Interviewer: The target is a CHRD domain-containing protein from Hymenobacter: MNKLTSLFFALGVVALGACNNDDDNVTPANTMMTVSATLDNKQAVPSTASTATGTMTGTFDKTTKVLQYNVTYQGLSPTMGHFHFGKPGKKGNIAVGFNDVSKSPITGTVTLQPSTADSLMAGQLYVNLHSTTYPGGEIRGNVTAK

The starting minibinder is: SRRAYLFDYAKGFYQKVARAINAYANQRPKEADDDEAYAAGLIARYEREFRRRVEANPDFNDEDKRYALETFELMLS

Modelled complex:
């Protein structure tokens, strides 16, 4: 009566732990960033006496390098506007020019060159709006990407 | 006014620069790895050409030349 029927089933609980995190390896990484700036006179270089204000908002796709932007403004008559290279408090060269600044909002879509995209993500681009009164720029905002 | 005319003169040439910058910005990605250096070189070339045109303009006095050149530089800054 001592039949060793303890064929103890090896529970093949060699579960691959691949299911313990629901982070799906096939889920695309989020490539979209939100970009924004507040434009004012104090950020201009040199600063201005303007009471004008503005807001830049948009989206940036890290993979495609596509930036979509919307710039609203009030209290000035812009003659031109751009994204520029530059850290806060510094001037830099034009990176992207705006086509039509005569009406708020200024809108556009641009595919950034790789090093320009790096500058955007590093907080090293700014929006500048120029006027006849302030040919070098009336209001400015450095762009934050997050 | 005279200053409005000179401002528009500078703006007309600025628009050539803005178009050239945007043409570069809208190209397919290139092996160039310093877009700021490219923009600086392009702007410097247009600044030299604008200066040459202003200095050679027989209708401009010295004040006109200074205003046009300074205004153009500010438009690019």
């Amino acid at each position: 009566m001592n039949k060793l029927t303890s064929l103890f089933f090896a529970l093949g609980v060699v579960a691959l732990g691949a299911c313990n995190n629901d982070d799906d390896n096939v889920t695309p990484a989020n490539t979209m960033m939100t970009v924004s700036a507040t434009l004012d006179n104090k950020q201009a270089v040199p600063s201005t006496a303007s009471t004008a204000t503005g807001t830049m908002t948009g989206t940036f796709d890290k993979t495609t390098k596509v930036l979509q932007y919307n710039v609203t403004y009030q209290g000035l008559s812009p003659t031109m506007g751009h994204f520029h290279f530059g850290k806060p408090g510094k001037k830099g060269n034009i990176a992207v020019g705006f086509n039509d600044v005569s009406k708020s909002p200024i809108t556009g879509t641009v595919t950034l060159q790789p090093s320009t995209a790096d500058s955007l993500m590093a907080g090293q681009l700014y929006v500048n709006l120029h006027s006849t009164t302030y040919p070098g720029g009336e209001i400015r905002g450095n762009v934050t990407a997050k | 006014s005279r200053r409005a005319y000179l401002f528009d003169y500078a703006k007309g040439f600025y628009q050539k620069v803005a178009r050239a910058i945007n043409a570069y910005a809208n190209q397919r990605p290139k092996e160039a790895d310093d877009d700021e250096a490219y923009a600086a070189g392009l702007i410097a070339r247009y600044e030299r050409e604008f200066r040459r045109r202003v200095e050679a303009n027989p209708d401009f006095n010295d004040e006109d030349k200074r205003y046009a050149l300074e205004t153009f530089e500010l438009m690019l800054s």

All structures and binding effects discussed here are predicted by computation, not measured.

The first candidate is F7->L/N26->L/E36->I/I43->W. Binder F7 rests on target T79 and T132, N26 grazes target V110 and T111, and E36 and I43 meet target F85 and N93, respectively. What happens?

Designer: Predicted affinity falls sharply, so the starting design stays. No reliable bound arrangement emerges, which leaves no contacts to show which replacement is responsible.

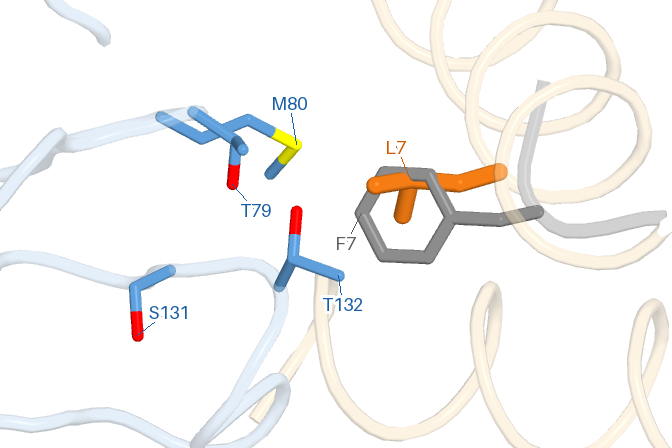
Binder F7->L near target T79 and T132, with the old side chain gray, the new one orange and target residues blue. These views use one predicted model apiece and draw its polar contacts as dashes; the text counts only contacts that most of the models share.

Interviewer: What about A25->Q? This alanine in the binder's first helix only brushes target A95, V110, T111 and Q113.

Designer: It is predicted to bind far better and becomes the running best. Q25 hydrogen-bonds to target T116 and the backbones of A95 and Q113, and packs against target L112 and T116. Its own backbone also bonds to target Q113, while binder N26 gains a bond to the backbone of target T111. Glutamine probably fills space that alanine leaves empty, with an amide that can both donate and accept hydrogen bonds.

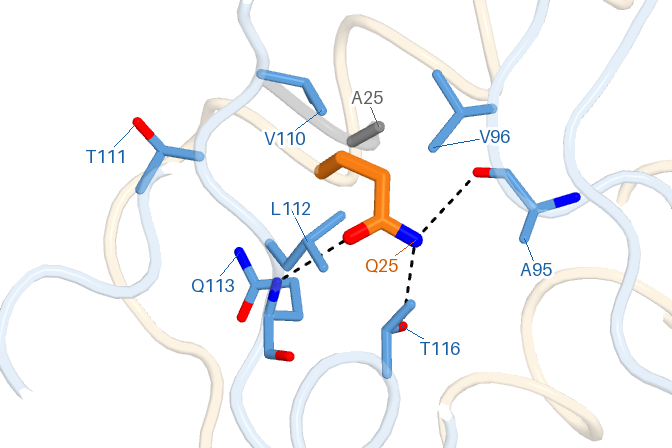
Binder A25->Q among target A95, L112, Q113 and T116.

Interviewer: Next is K11->E/Y14->R/N22->Q/Y24->Q, along the same helix. Binder K11 and Y14 lie against target M80 and hydrogen-bond to the target's T79 backbone and H82, respectively. N22 bonds to the backbone of target G97, and Y24 contacts target Q113.

Designer: The set is computed to be strongly unfavorable, with no dependable model of the complex. Reversing a charge or losing aromatic packing could contribute, but the effects cannot be separated.

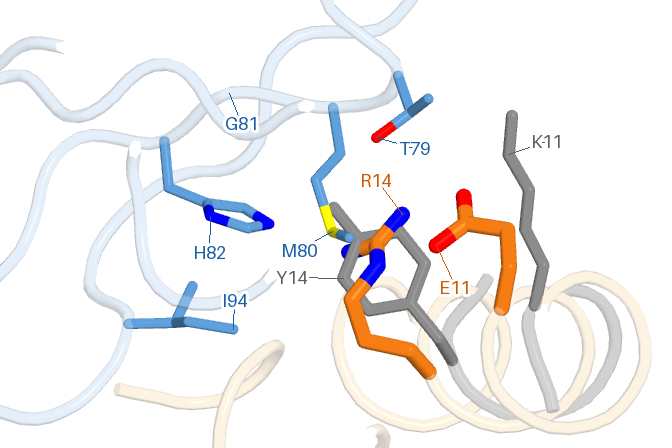
Binder Y14->R and K11->E beside target T79, M80 and H82.

Interviewer: How does D35->E fare? In the second helix, D35 packs against target Q113, S115 and T116 and hydrogen-bonds with the latter two, including their backbones.

Designer: It is predicted to bind worse. E35 merely leans on target S115, and its hydrogen bonds are gone. The charge is unchanged, so the extra length probably fits poorly against this short target helix.

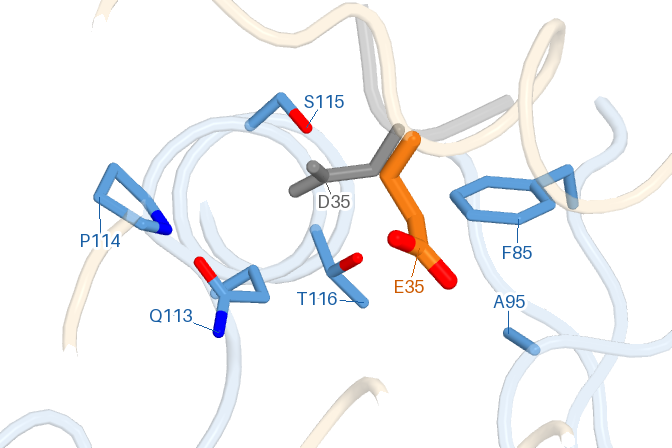
Binder D35->E near target Q113, S115 and T116.

Interviewer: And M75->L, in the third helix, where methionine sits against target M80?

Designer: Predicted affinity falls. Leucine still meets target M80, but binder S77 loses hydrogen bonds to target H130 and G136. A flexible, unbranched side chain may seat the end of the binder better.

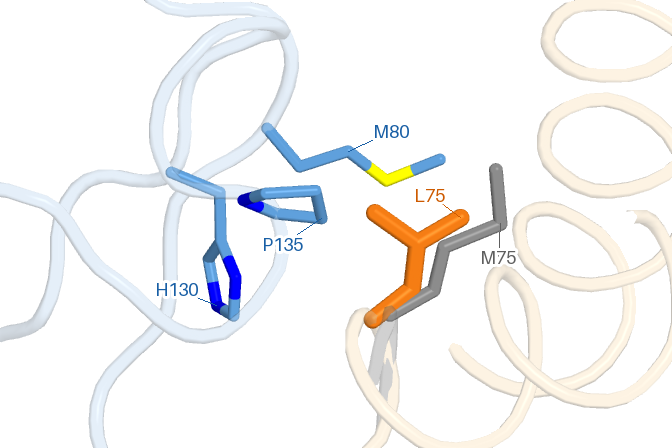
Binder M75->L with target M80, H130 and P135.

Interviewer: A39->L changes a second-helix alanine that is just within reach of target F85, N93 and I94. What follows?

Designer: This replacement is predicted to boost binding, and it joins Q25 in the running best. L39 packs against target F85, and the backbone of binder D33 gains a hydrogen bond to target S115. The larger hydrophobic side chain likely covers aromatic surface that alanine hardly reaches.

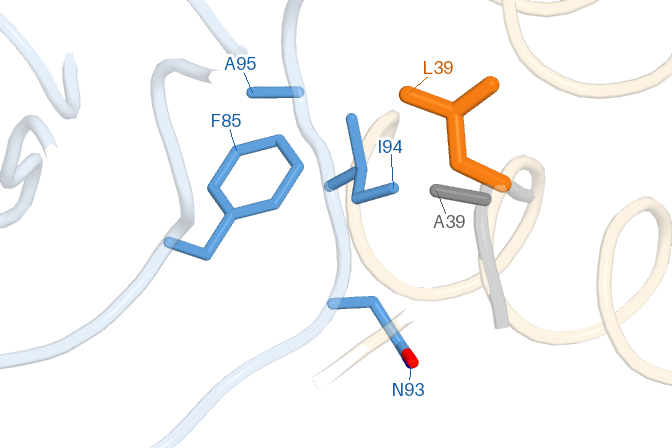
Binder A39->L beside target F85, N93 and I94.

Interviewer: With L39 present, what does D35->E do? Aspartate here packs against target Q113 and S115 and hydrogen-bonds with target S115 and T116.

Designer: It is again computed to be unfavorable. This time glutamate keeps the bonds to the backbones of target S115 and T116, but loses the bond to the T116 side chain and the one from its own backbone to S115. Both results suggest that the full network needs aspartate's shorter reach.

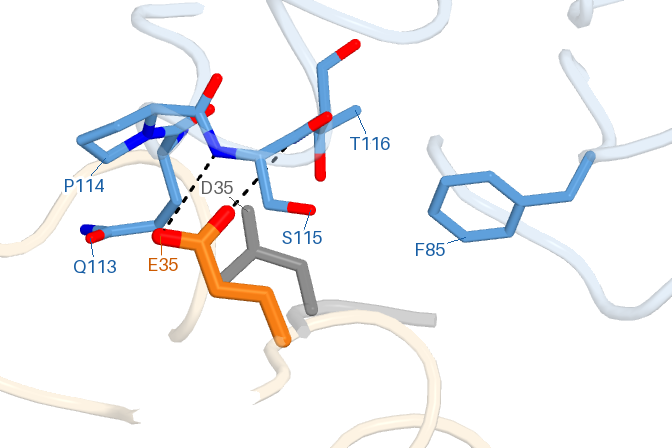
Binder D35->E with target Q113, P114, S115 and T116.

Interviewer: Then comes N26->V, at the first-helix asparagine that bonds to the backbone of target T111.

Designer: That candidate is predicted to bind worse. Valine only skims target V110 and T111. Its side chain cannot form a hydrogen bond, and it apparently offers too little packing in exchange.

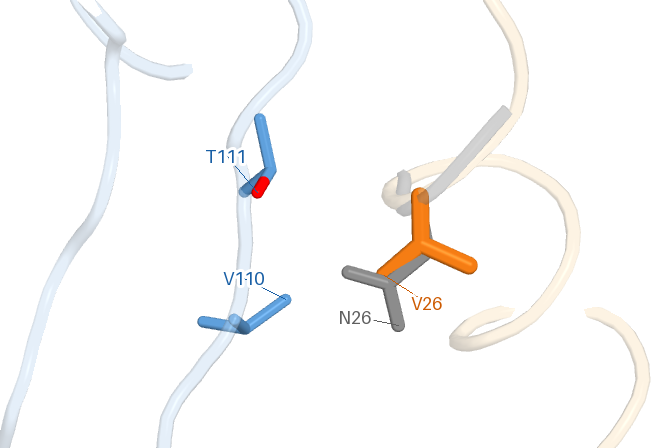
Binder N26->V next to target V110 and T111.

Interviewer: What of L74->E? This third-helix leucine lies on target P135 and G136.

Designer: Predicted affinity is about the same, and the running best keeps leucine. Glutamate packs against the same residues, and its backbone bonds to target H130. This contact does not seem to require a hydrophobic side chain.

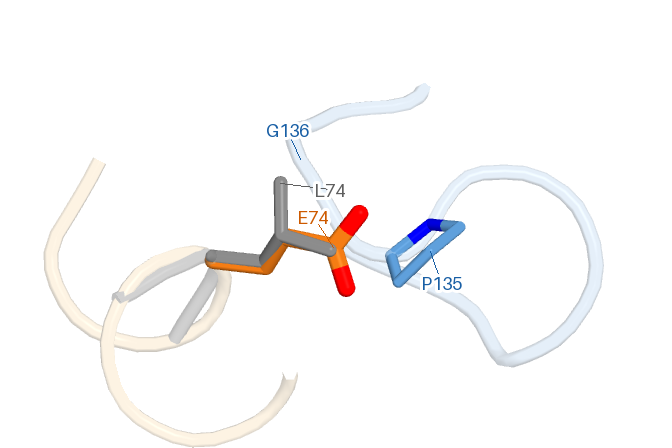
Binder L74->E against target P135 and G136.

Interviewer: Consider Q25->R. The glutamine hydrogen-bonds with target A95, Q113 and T116 and packs against target V110, L112 and T116.

Designer: It is predicted to diminish binding greatly. Arginine still bonds with those partners, but no longer to the backbone of target Q113, and it loses target L112. Binder N26 and Q27 also lose their bonds to target T111 and Q113, respectively. The longer, charged side chain probably unsettles the surrounding fit.

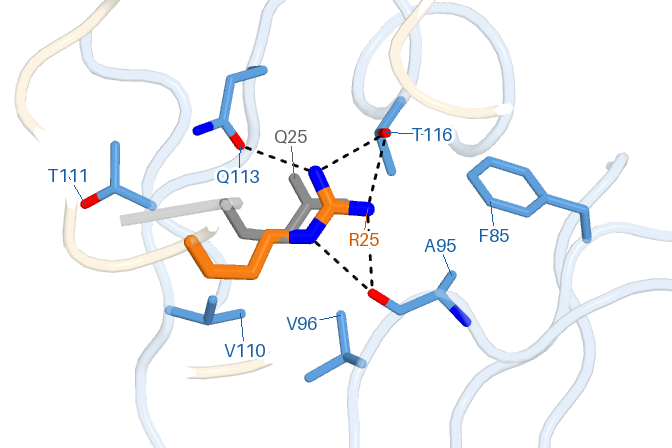
Binder Q25->R among target A95, V110, Q113 and T116.

Interviewer: The next candidate is Y24->S/N26->H/P29->N/M75->F. In that order, the old residues contact target Q113, T111, P114 and M80.

Designer: Predicted affinity falls. S24 keeps its backbone bond to target Q113 but loses the packing, H26 lacks the bond to target T111, and N29 has no lasting contact. F75 reaches both target M80 and P135. The losses around target Q113 may matter, though no replacement is isolated.

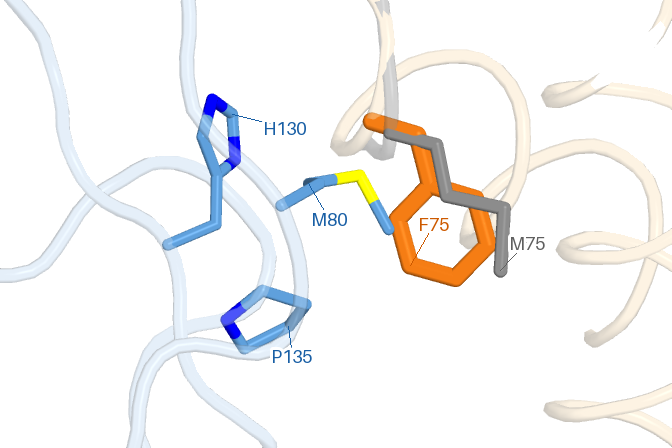
Binder M75->F near target M80, H130 and P135.

Interviewer: How about F7->N/A18->V/I21->V/D33->E? In the first helix, F7 touches target T79, A18 has no consistent partner, and I21 lies on target I94 and A95. D33, in a loop, bonds through its backbone to target S115.

Designer: Together they are predicted to bind better, and all four enter the running best. V18 now packs against target G97, and V21 retains target I94 and A95. N7 makes no stable contact and E33 only grazes target S115, while binder K30 and E31 gain packing on target Q113 and P114, respectively. The valines may fit snugly along the target strand, but the credit belongs to the group.

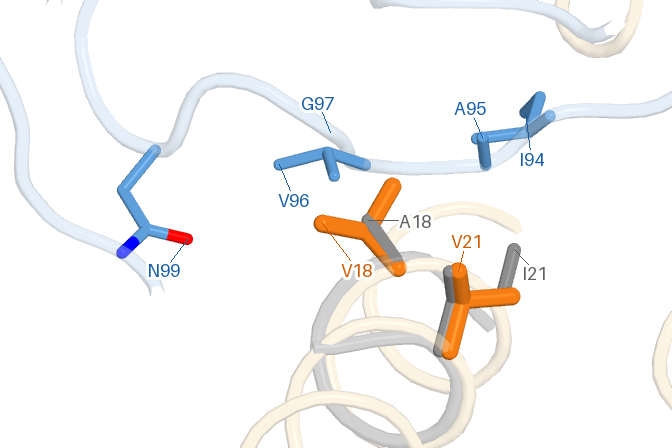
Binder I21->V and A18->V along target I94, A95 and G97.

Interviewer: Now V21->A/N22->D/Q25->V/A40->L. V21 covers target I94 and A95, N22 bonds to target G97, Q25 bonds to target A95, Q113 and T116, and second-helix A40 brushes target N93.

Designer: Predicted affinity drops steeply, and the binder cannot be placed with confidence. Valine cannot reproduce glutamine's side-chain hydrogen bonds, which is one plausible cause among several.

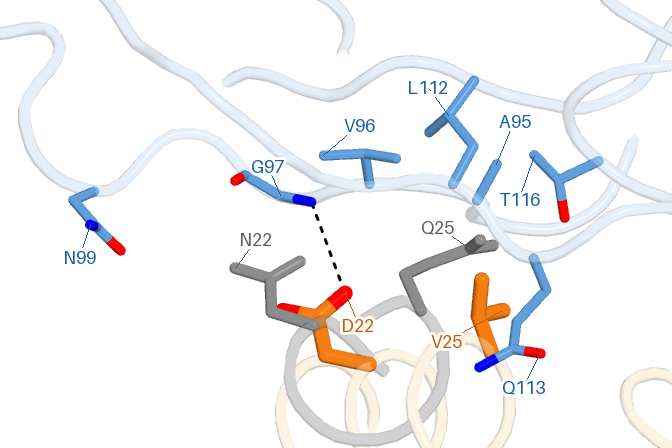
Binder Q25->V and N22->D near target A95, G97, Q113 and T116.

Interviewer: And D34->L/L39->K/M75->D/S77->K? Loop residue D34 skims target S115, L39 meets target F85, and M75 meets target M80. The terminal S77 rests on target G136 and bonds through its backbone to target H84, N128 and H130.

Designer: This combination is computed to be highly unfavorable, again without a trustworthy complex. Putting charges against the target's hydrophobic F85 and M80 could be costly, though there are no contacts to confirm it.

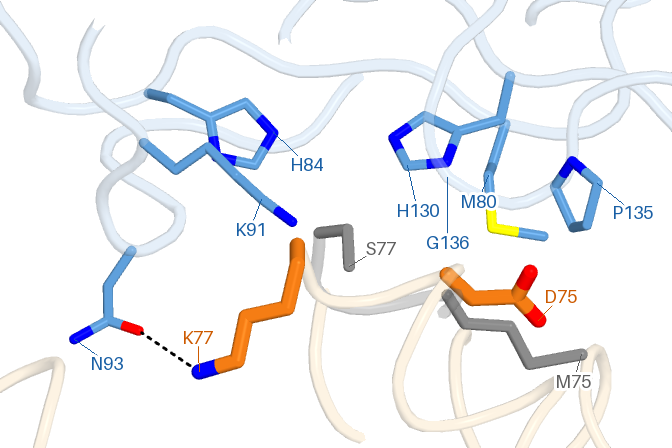
Binder S77->K and M75->D with target M80, H84, H130 and G136.

Interviewer: What happens with N22->L/Y24->Q/Q25->Y/R28->H? N22 bonds to target G97 and Q25 to target A95, Q113 and T116. Y24 and loop residue R28 make backbone bonds to target Q113, which Y24 also packs against.

Designer: The candidate is predicted to bind far worse. Y25 keeps the bond to target A95 and packs broadly, but loses the bonds to target Q113 and T116. L22 only brushes target V110, Q24 retains just its backbone bond, and H28 disengages. Binder V21 loses its packing too, suggesting that added bulk may push the helix away, although no single replacement can be blamed.

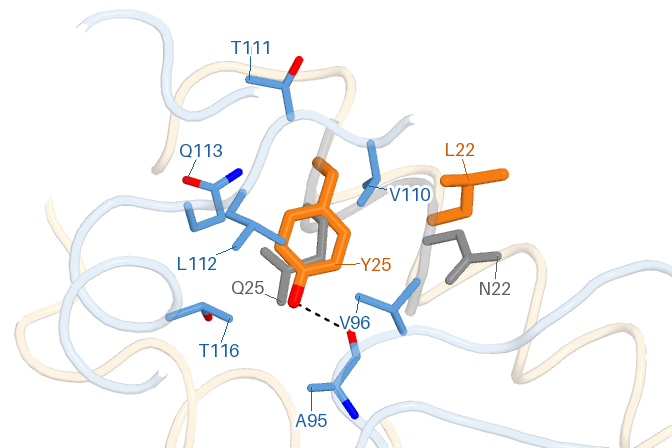
Binder Q25->Y and N22->L beside target A95, V110, L112 and Q113.

Interviewer: S77->E alters the binder's terminal serine, which touches target G136 and makes backbone bonds to target H84, N128 and H130. What is the result?

Designer: Predicted binding is essentially unchanged, so serine stays. Glutamate preserves those contacts and adds a salt bridge to target K91. Such a bridge may gain little when water already solvates both charges well.

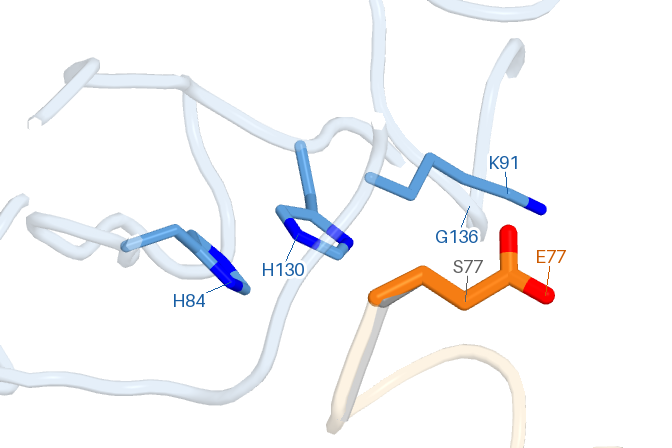
Binder S77->E among target H84, K91, H130 and G136.

Interviewer: How does L74->E behave in the current running best? Leucine still lies on target P135 and G136, and its backbone now bonds to target H130.

Designer: It is computed to be roughly neutral and is not carried forward. All those contacts persist, probably because glutamate's methylene groups supply enough packing.

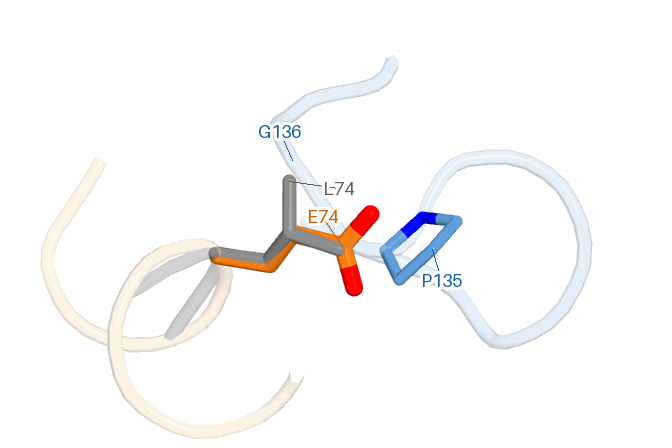
Binder L74->E beside target P135 and G136.

Interviewer: And L74->Q, starting from the same leucine contacts?

Designer: Predicted affinity holds about level, and leucine remains. Glutamine also keeps the packing and the backbone bond. With hydrophobic, acidic and neutral polar residues faring alike, backbone placement seems to matter more here than side-chain chemistry.

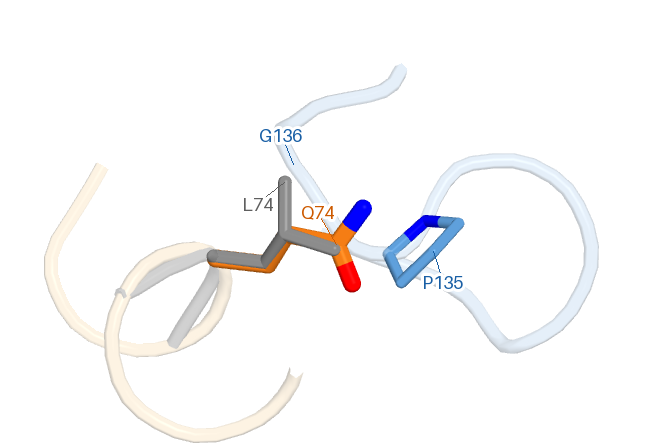
Binder L74->Q next to target P135 and G136.

Interviewer: What about V21->Y, where the first-helix valine sits on target I94 and A95?

Designer: It is predicted to diminish binding. Tyrosine meets the same residues, but binder S77 loses its bond to target H84 and trades packing on target G136 for a hydrogen bond. The large ring may shift the binder, though the local contacts do not explain the decline.

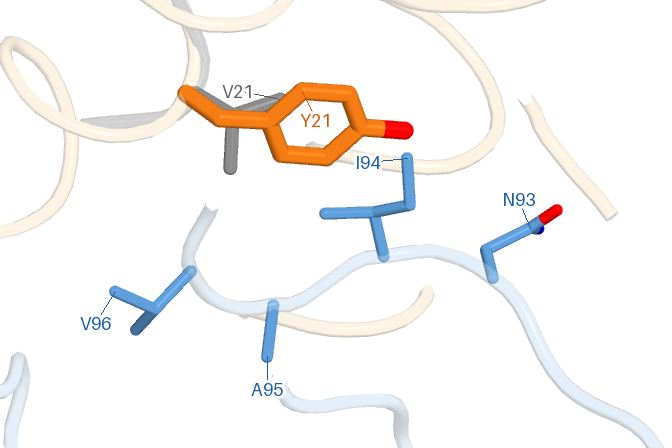
Binder V21->Y near target N93, I94 and A95.

Interviewer: Which candidate ranks highest overall?

Designer: The one carrying F7->N/A18->V/I21->V/A25->Q/D33->E/A39->L. It has a confidently modelled interface and is predicted to bind far better than the start: SRRAYLNDYAKGFYQKVVRAVNAYQNQRPKEAEDDEAYLAGLIARYEREFRRRVEANPDFNDEDKRYALETFELMLS

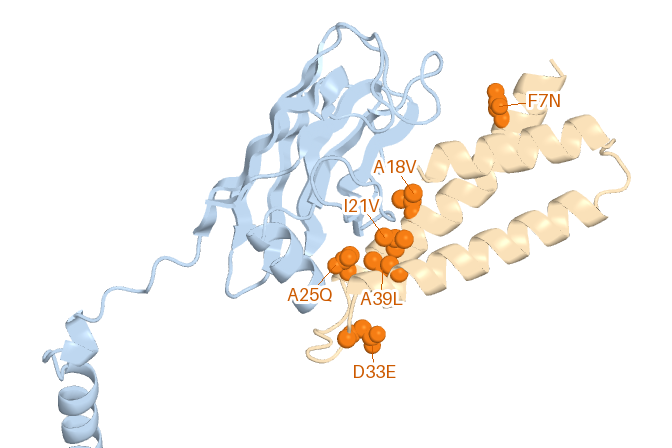
The whole final complex, with the target pale blue, the binder pale orange and side chains that differ from the start as orange spheres.

Interviewer: So what does this target want from a binder?

Designer: The predictions favor precisely sized polar side chains that bond to the target's backbone. Binder Q25 is the clearest case, linking target A95 with Q113 and T116. It is supported by N26 at target T111 and D35 at target S115 and T116.

Around these, they favor hydrophobic packing, with L39 on target F85 and M75 on target M80. V18 and V21 line the target strand from I94 to G97, although their predicted benefit appears only within a group. Binder Y14 at target H82, N22 at target G97 and Y24 at target Q113 also belong to the modelled interface, but none is varied alone. Binder positions 74 and 77 bond through their backbones and tolerate glutamate.

The predictions disfavor arginine at binder position 25, valine at 26, glutamate at 35, tyrosine at 21 and leucine at 75, along with most sets that replace several contacting residues at once. Even a conservative replacement can lower predicted affinity where side-chain length and shape appear closely matched to the target.